Student: Which surface of the target, a 2-hydroxyacyl-CoA dehydratase from Gammaproteobacteria, does this nanobody cover?

The target is MRYNQVRDLVAWAADFHGRMARQFSDTAKEAESERLQMALDYLASEELRMKTGLEDALADDSEHQKVLNTWFDDASDFPQPPELERLAQYATYDSIDAAMNVSVEAHNALQRLYAYRAEKAAIPESADFFNALAEGHEAEVRRIVSQFEEFSDL

The starting nanobody is QVQLVESGGGLVQAGGSLRLSCAASGFTDSIYAMGWYRQAPGKEREFVAAIEWPFGFTYYADSVKGRFTISRDNAKNTVYLQMNSLKPEDTAVYYCAVRFGSGPRNPEKYDYWGQGTQVTVSS

Folding the sequences together gives this model.
Amino acid sequence: MRYNQVRDLVAWAADFHGRMARQFSDTAKEAESERLQMALDYLASEELRMKTGLEDALADDSEHQKVLNTWFDDASDFPQPPELERLAQYATYDSIDAAMNVSVEAHNALQRLYAYRAEKAAIPESADFFNALAEGHEAEVRRIVSQFEEFSDL
Amino acid sequence: QVQLVESGGGLVQAGGSLRLSCAASGFTDSIYAMGWYRQAPGKEREFVAAIEWPFGFTYYADSVKGRFTISRDNAKNTVYLQMNSLKPEDTAVYYCAVRFGSGPRNPEKYDYWGQGTQVTVSS
Repeated sequence: MRYNQVRDLVAWAADFHGRMARQFSDTAKEAESERLQMALDYLASEELRMKTGLEDALADDSEHQKVLNTWFDDASDFPQPPELERLAQYATYDSIDAAMNVSVEAHNALQRLYAYRAEKAAIPESADFFNALAEGHEAEVRRIVSQFEEFSDL
Repeated sequence: QVQLVESGGGLVQAGGSLRLSCAASGFTDSIYAMGWYRQAPGKEREFVAAIEWPFGFTYYADSVKGRFTISRDNAKNTVYLQMNSLKPEDTAVYYCAVRFGSGPRNPEKYDYWGQGTQVTVSS
């Protein structure tokens, strides 16, 4: 059992974003084109912002402590997200489309995870918390798609 | 160069409402938080409200909870402070601020500040 409380899921998610940021940033250092470098730097920066937002929610003085201390009802019902762990494995990206697709896939998977947790939440504060996370990832997909249309026009 | 332009201040009677706006420009998409602070004559600057990226979590000083609402419009890089049920004690210069890094809500953690907009609440 890897997850016992909501804080454990949020901490895992913050680490996931850190790993994705590292993958994008390391690949950007070796990018052969300026366009690919700019796209990867953009994605890395967005992943770091996601990580920081979750770390702020985890902070000891956060207003989210009631939610974070909530226990999951059944450890066997706490999904291992194999698609997310696959995406978090270290990899290199040799095209703008590949980088965008990985990022969009990761954010969509996180959106689905958080939407499910909001639906299953035992208290309204937990539902509100997970809905905010789900909405943040949905908005991020729209931002990524819009930004990458501009990279493609180059 | 980062610019923060506040608007919406003015004179209002106690019990009234005002809506402040802060438009941000001259930056990349790396905003981590935007917020409002206020300073009354002879007092230290105090936190009012903040909204964080990317998830939109909001925070309020106890003195304004239930009366003030912070919100944002990402398309315009603008944050708003809806101030309802205003009291003479809310009289102050209200400053918008932006943060590009993580950290607790305090003046030492915000990177850029606006010039402020006066709010005066008469008895």

Tutor: A mostly helical patch, where the target's hydrophobic Met50, Leu54 and Leu133 lie beside its charged Arg49 and Asp56. Numbering runs sequentially along each chain, without an antibody scheme. All structures and outcomes here are computed predictions, unverified by measurement.

Student: In the first trial, can glutamate in place of Ile31 in CDR1 out-bind the start?

Tutor: No, it is predicted to fall far short. Ile31's backbone hydrogen-bonds to target Arg49. Glutamate might seem a natural partner for arginine, but the variant has no reliable pose, leaving the cause unclear.

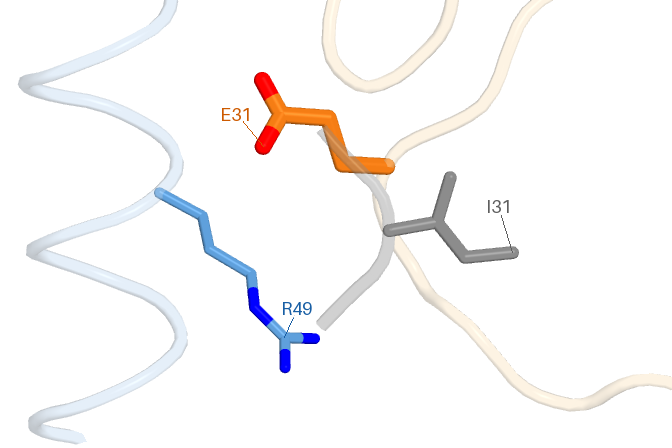
Glutamate (orange) replaces Ile31 (gray) near target Arg49 (blue). These views use one predicted model apiece and draw its polar contacts as dashes; only those that persist from model to model count as bonds in the text.

Student: What is your verdict on asparagine in place of Phe55 in CDR2?

Tutor: Very unfavourable; predicted binding drops sharply. The ring rests against target Met50, Gly53, Leu54, Leu133 and Gly136. A small polar amide probably suits that greasy surface poorly, and no convincing pose emerges.

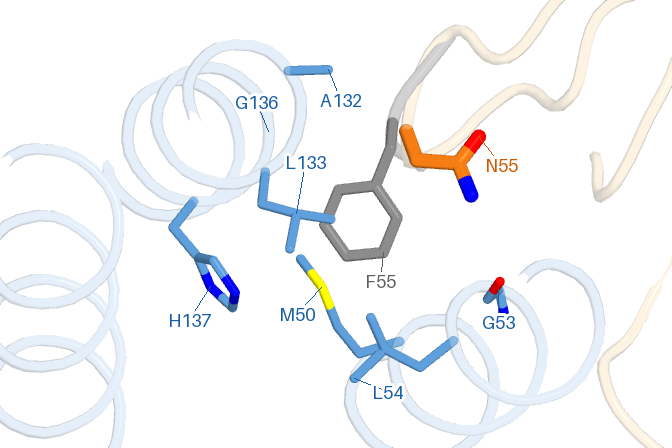
Asparagine replaces Phe55, overlaid on the earlier pose by target Met50, Leu54 and Leu133.

Student: Is the binder stronger or weaker with threonine in place of Phe55?

Tutor: Much weaker, as modelled, again without a dependable pose. Threonine has a methyl group but presumably cannot cover what the ring does.

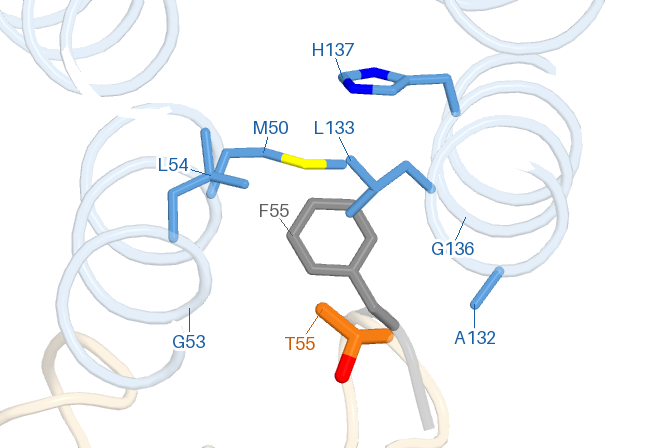
Threonine replaces Phe55, overlaid on the earlier pose by target Met50, Leu54 and Leu133.

Student: Does glycine in place of Tyr59 in CDR2 change the hold?

Tutor: Yes, much of the predicted hold is lost. Tyrosine leans on target Glu63, while the variant's placement is uncertain. Glycine removes the ring and may loosen the backbone.

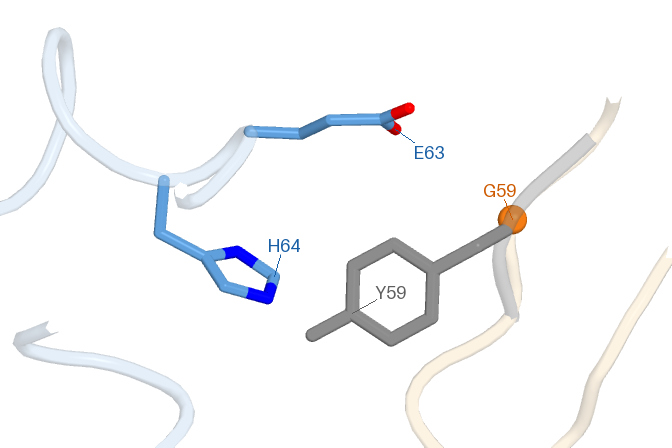
Glycine replaces Tyr59, overlaid on the earlier pose by target Glu63 and His64.

Student: Can arginine in place of Phe100 in CDR3 beat the start?

Tutor: Yes, it is predicted to, and it becomes the incumbent, the design that further substitutions build on. Neither residue steadily touches the target, and binder Tyr59 stops packing against target Glu63, so contacts don't explain the gain.

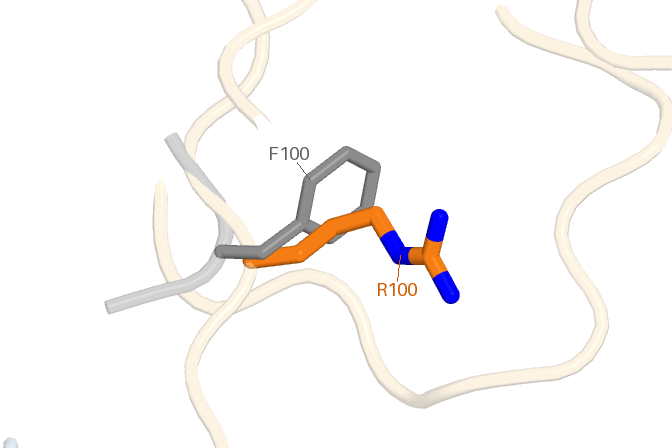
Arginine replaces Phe100, with no target residue close enough to draw.

Student: How do you judge leucine in place of Tyr59?

Tutor: Unfavourably; expected binding goes down. Tyrosine now only grazes target Asp56 and Ala57, while leucine makes no lasting contact and the pose shifts. The ring may help orient the binder.

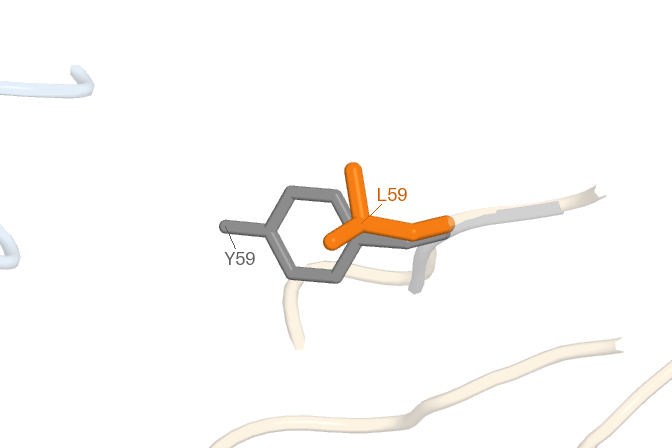
Leucine replaces Tyr59, with the old binder overlaid on the new pose and no target residue near enough to draw.

Student: Stronger or weaker with tryptophan in place of Phe55 and phenylalanine in place of Tyr59?

Tutor: Far weaker, by prediction. Tryptophan keeps the old contacts and adds target His137, but binder Phe57 loses target Ala132, and Phe59 has no steady partner. Either the extra bulk or the missing hydroxyl could be responsible.

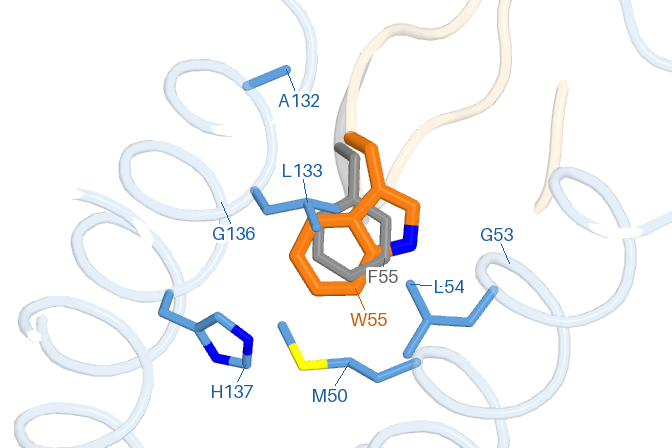
Tryptophan replaces Phe55 near target Met50, Leu133 and His137.

Student: Does glutamate in place of Tyr32 in CDR1 alter the grip?

Tutor: Yes, the modelled grip loosens. Tyrosine lies against target Arg49 and Thr52, which glutamate merely brushes. A charge opposite to arginine's apparently cannot replace the ring's packing.

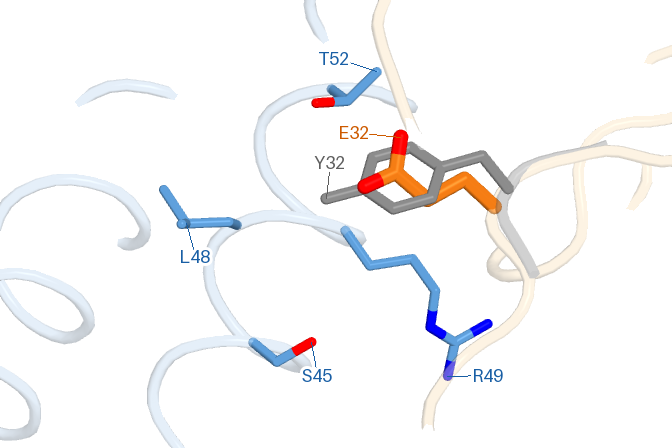
Glutamate replaces Tyr32 near target Arg49 and Thr52.

Student: Can glycine in place of Arg99 in CDR3 out-bind the incumbent?

Tutor: Yes, in the predictions, and it is carried forward. The salt bridge to target Asp56 disappears, but binder Tyr32 now hydrogen-bonds to that aspartate and trades packing on target Arg49 for Gly53. Removing the long side chain may let the tyrosine settle better.

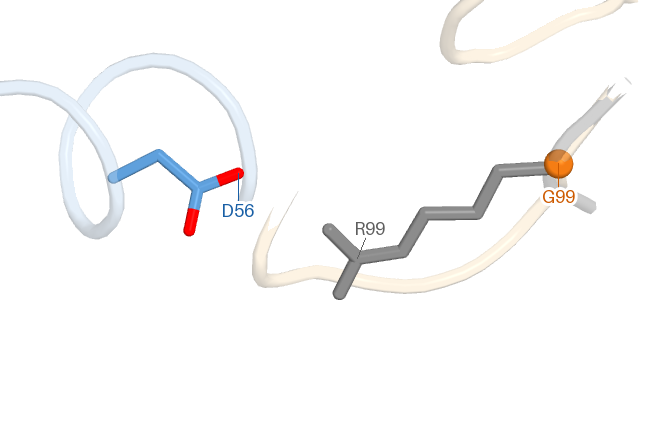
Glycine replaces Arg99 near target Asp56.

Student: Your verdict on asparagine in place of Ser30 in CDR1?

Tutor: Neutral; computed binding is flat, so serine stays. Its hydrogen bond to target Glu46 and packing against Arg49 both vanish, suggesting they contribute little.

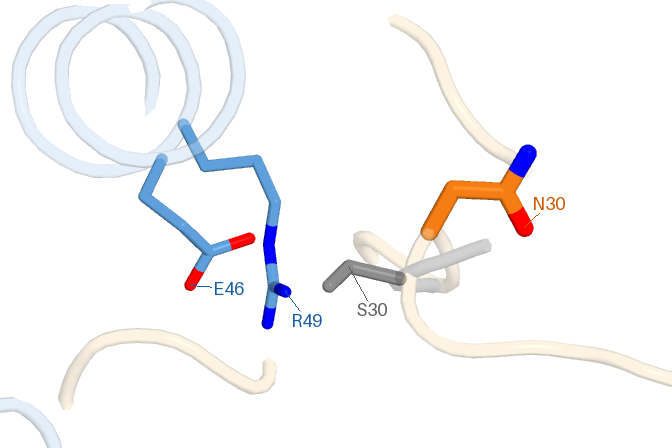
Asparagine replaces Ser30 near target Glu46 and Arg49.

Student: Does tyrosine in place of Glu52 in CDR2 strengthen or weaken binding?

Tutor: It greatly weakens predicted binding. Glutamate just skims target Gly53. Tyrosine hydrogen-bonds to and presses on target Asp56, but binder Pro104 loses its packing there, so the ring may crowd out CDR3.

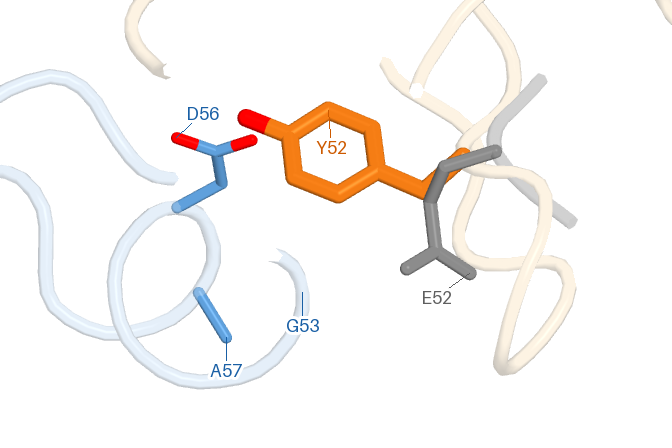
Tyrosine replaces Glu52 near target Gly53, Asp56 and Ala57.

Student: With glutamate in place of Gly103 in CDR3, is the hold any different?

Tutor: Yes, it is expected to slacken. The backbone hydrogen bond to target Asp56 survives, so contacts don't explain it. Repulsion between the acids or lost loop flexibility might.

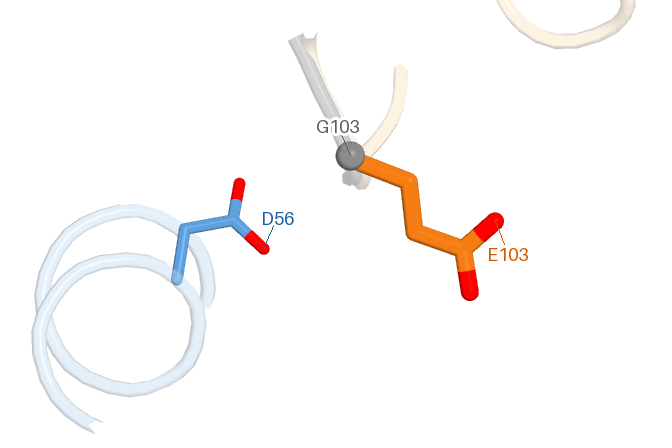
Glutamate replaces Gly103 near target Asp56.

Student: Can phenylalanine in place of Tyr32, with alanine in place of Thr58 in CDR2, beat the incumbent?

Tutor: No, predicted binding falls short. Phenylalanine still covers target Thr52 and Gly53 but loses the hydrogen bonds to Asp56 and the Thr52 backbone. Alanine grazes target Glu63, where threonine has no steady contact. The missing hydroxyl is a plausible cause, though this trial doesn't isolate it.

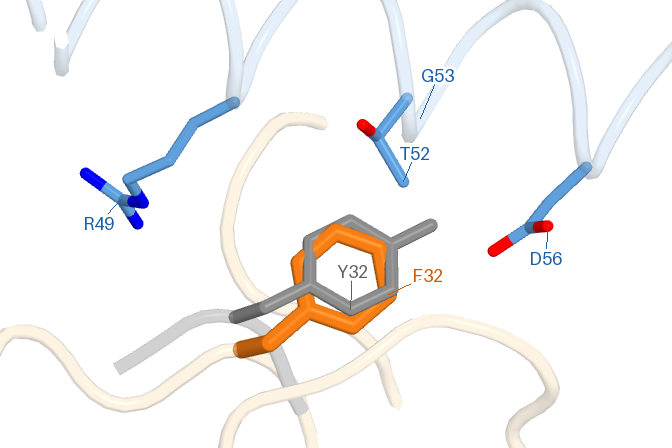
Phenylalanine replaces Tyr32 near target Thr52, Gly53 and Asp56.

Student: How do you rate aspartate in place of Glu52?

Tutor: Neutral; modelled binding is level, and glutamate stays. Both acids only skim target Gly53, so shortening seems to matter little.

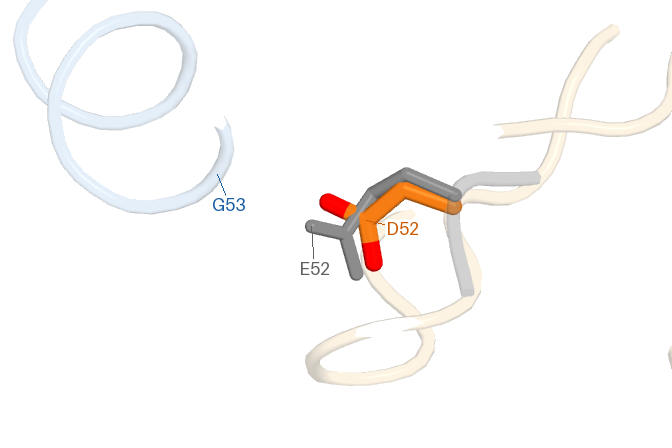
Aspartate replaces Glu52 near target Gly53.

Student: Stronger or weaker with histidine in place of Pro54 in CDR2 and serine in place of Gly101 in CDR3?

Tutor: Stronger, as predicted, and both join the incumbent. Histidine keeps proline's packing against target Arg49 and Met50 and adds a hydrogen bond to Glu46, which proline cannot donate. Serine gains a faint touch on target Thr52.

Elsewhere, binder Tyr32, Glu52 and Phe55 gain packing on target Arg49, Gly53 and His137 respectively, while binder Ile31, Phe55 and Phe57 lose their respective contacts with Arg49, Gly53 and Ala132. Neither substitution can take sole credit.

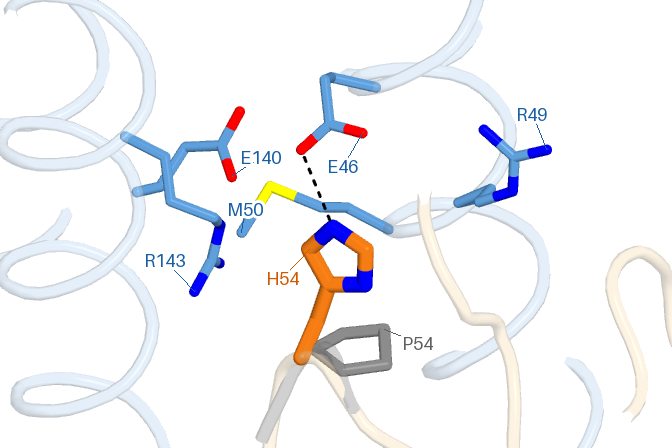
Histidine replaces Pro54 near target Glu46, Arg49 and Met50.

Student: Does the hold change with asparagine in place of Ser30 and glutamate in place of Gly103?

Tutor: Not really; it is predicted to match the incumbent, which stays. The hydrogen bonds to target Glu46 and Asp56 persist, asparagine adds packing on target Arg49, and binder Tyr60's backbone bonds to target Glu63. These gains or the changed background may offset glutamate's earlier cost.

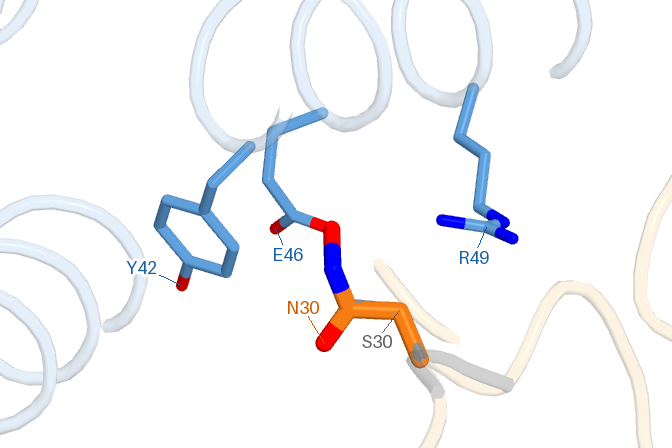
Asparagine replaces Ser30 near target Tyr42, Glu46 and Arg49.

Student: Can asparagine in place of Ser30 alone out-bind this incumbent?

Tutor: No, the prediction is a tie, so serine remains. A hydrogen bond to target Glu46 gives way to one with Arg49, apparently an even trade.

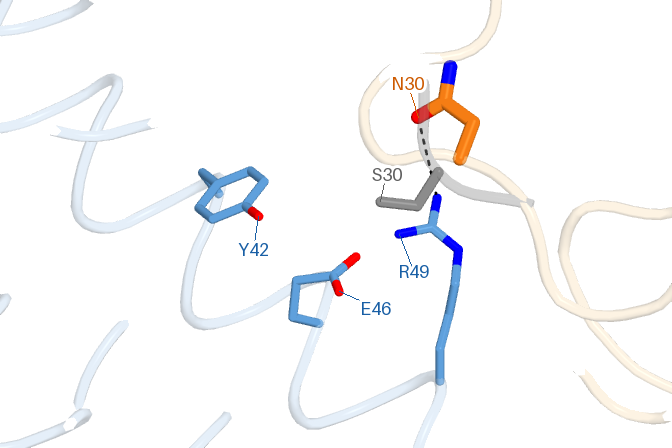
Asparagine replaces Ser30 beside target Tyr42, Glu46 and Arg49.

Student: And the verdict on asparagine in place of both Ser30 and Glu52?

Tutor: Neutral; expected binding is flat, and neither is kept. Asn30 exchanges the bond to target Glu46 for packing and hydrogen bonds with Arg49, Asn52 eases off target Gly53, and binder Asp29 meets target Tyr42. New contacts need not improve a design.

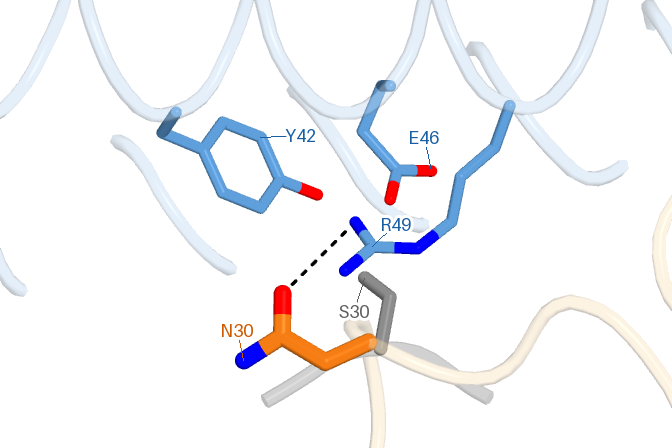
Asparagine replaces Ser30, with target Tyr42, Glu46 and Arg49 drawn.

Student: Which design is best overall?

Tutor: The one carrying His54, Gly99, Arg100 and Ser101. It is predicted to bind far better than the start, with a confidently modelled interface.

Its sequence is QVQLVESGGGLVQAGGSLRLSCAASGFTDSIYAMGWYRQAPGKEREFVAAIEWHFGFTYYADSVKGRFTISRDNAKNTVYLQMNSLKPEDTAVYYCAVGRSSGPRNPEKYDYWGQGTQVTVSS

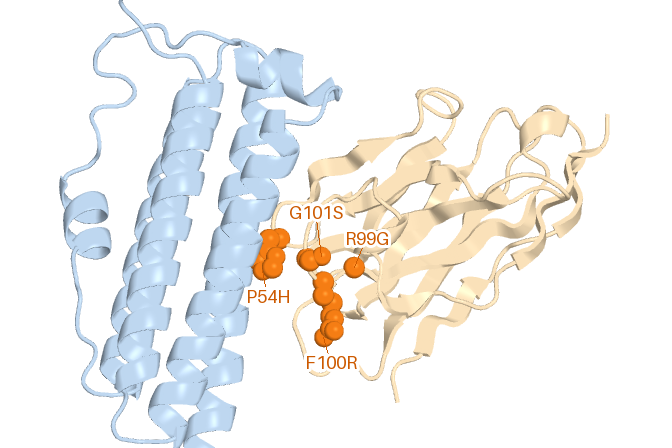
The final complex shows the target in pale blue, the binder in pale orange and side chains changed from the start as orange spheres.

Student: So what does this target want from a binder?

Tutor: The predictions favor phenylalanine at binder position 55, against target Met50, Leu54 and Leu133, with the untested Phe57 alongside reaching target His64 and Phe129. They favor tyrosine at 32, packing on the helix and hydrogen-bonding to target Thr52 and Asp56, and at 59, which ends up bonding to target Ala57's backbone. His54, tried only with Ser101, offers target Glu46 a polar partner.

In CDR3 they favor glycine at 99 and arginine at 100, with Gly103 and Pro104 meeting target Asp56 and Arg105 forming a salt bridge to target Asp60. Position 30 tolerates asparagine, and 52 a modest acid or amide. They argue against small polar residues at 55, losing the ring at 59, a bulky ring at 52, and glutamate at 31, 32 or, less consistently, 103.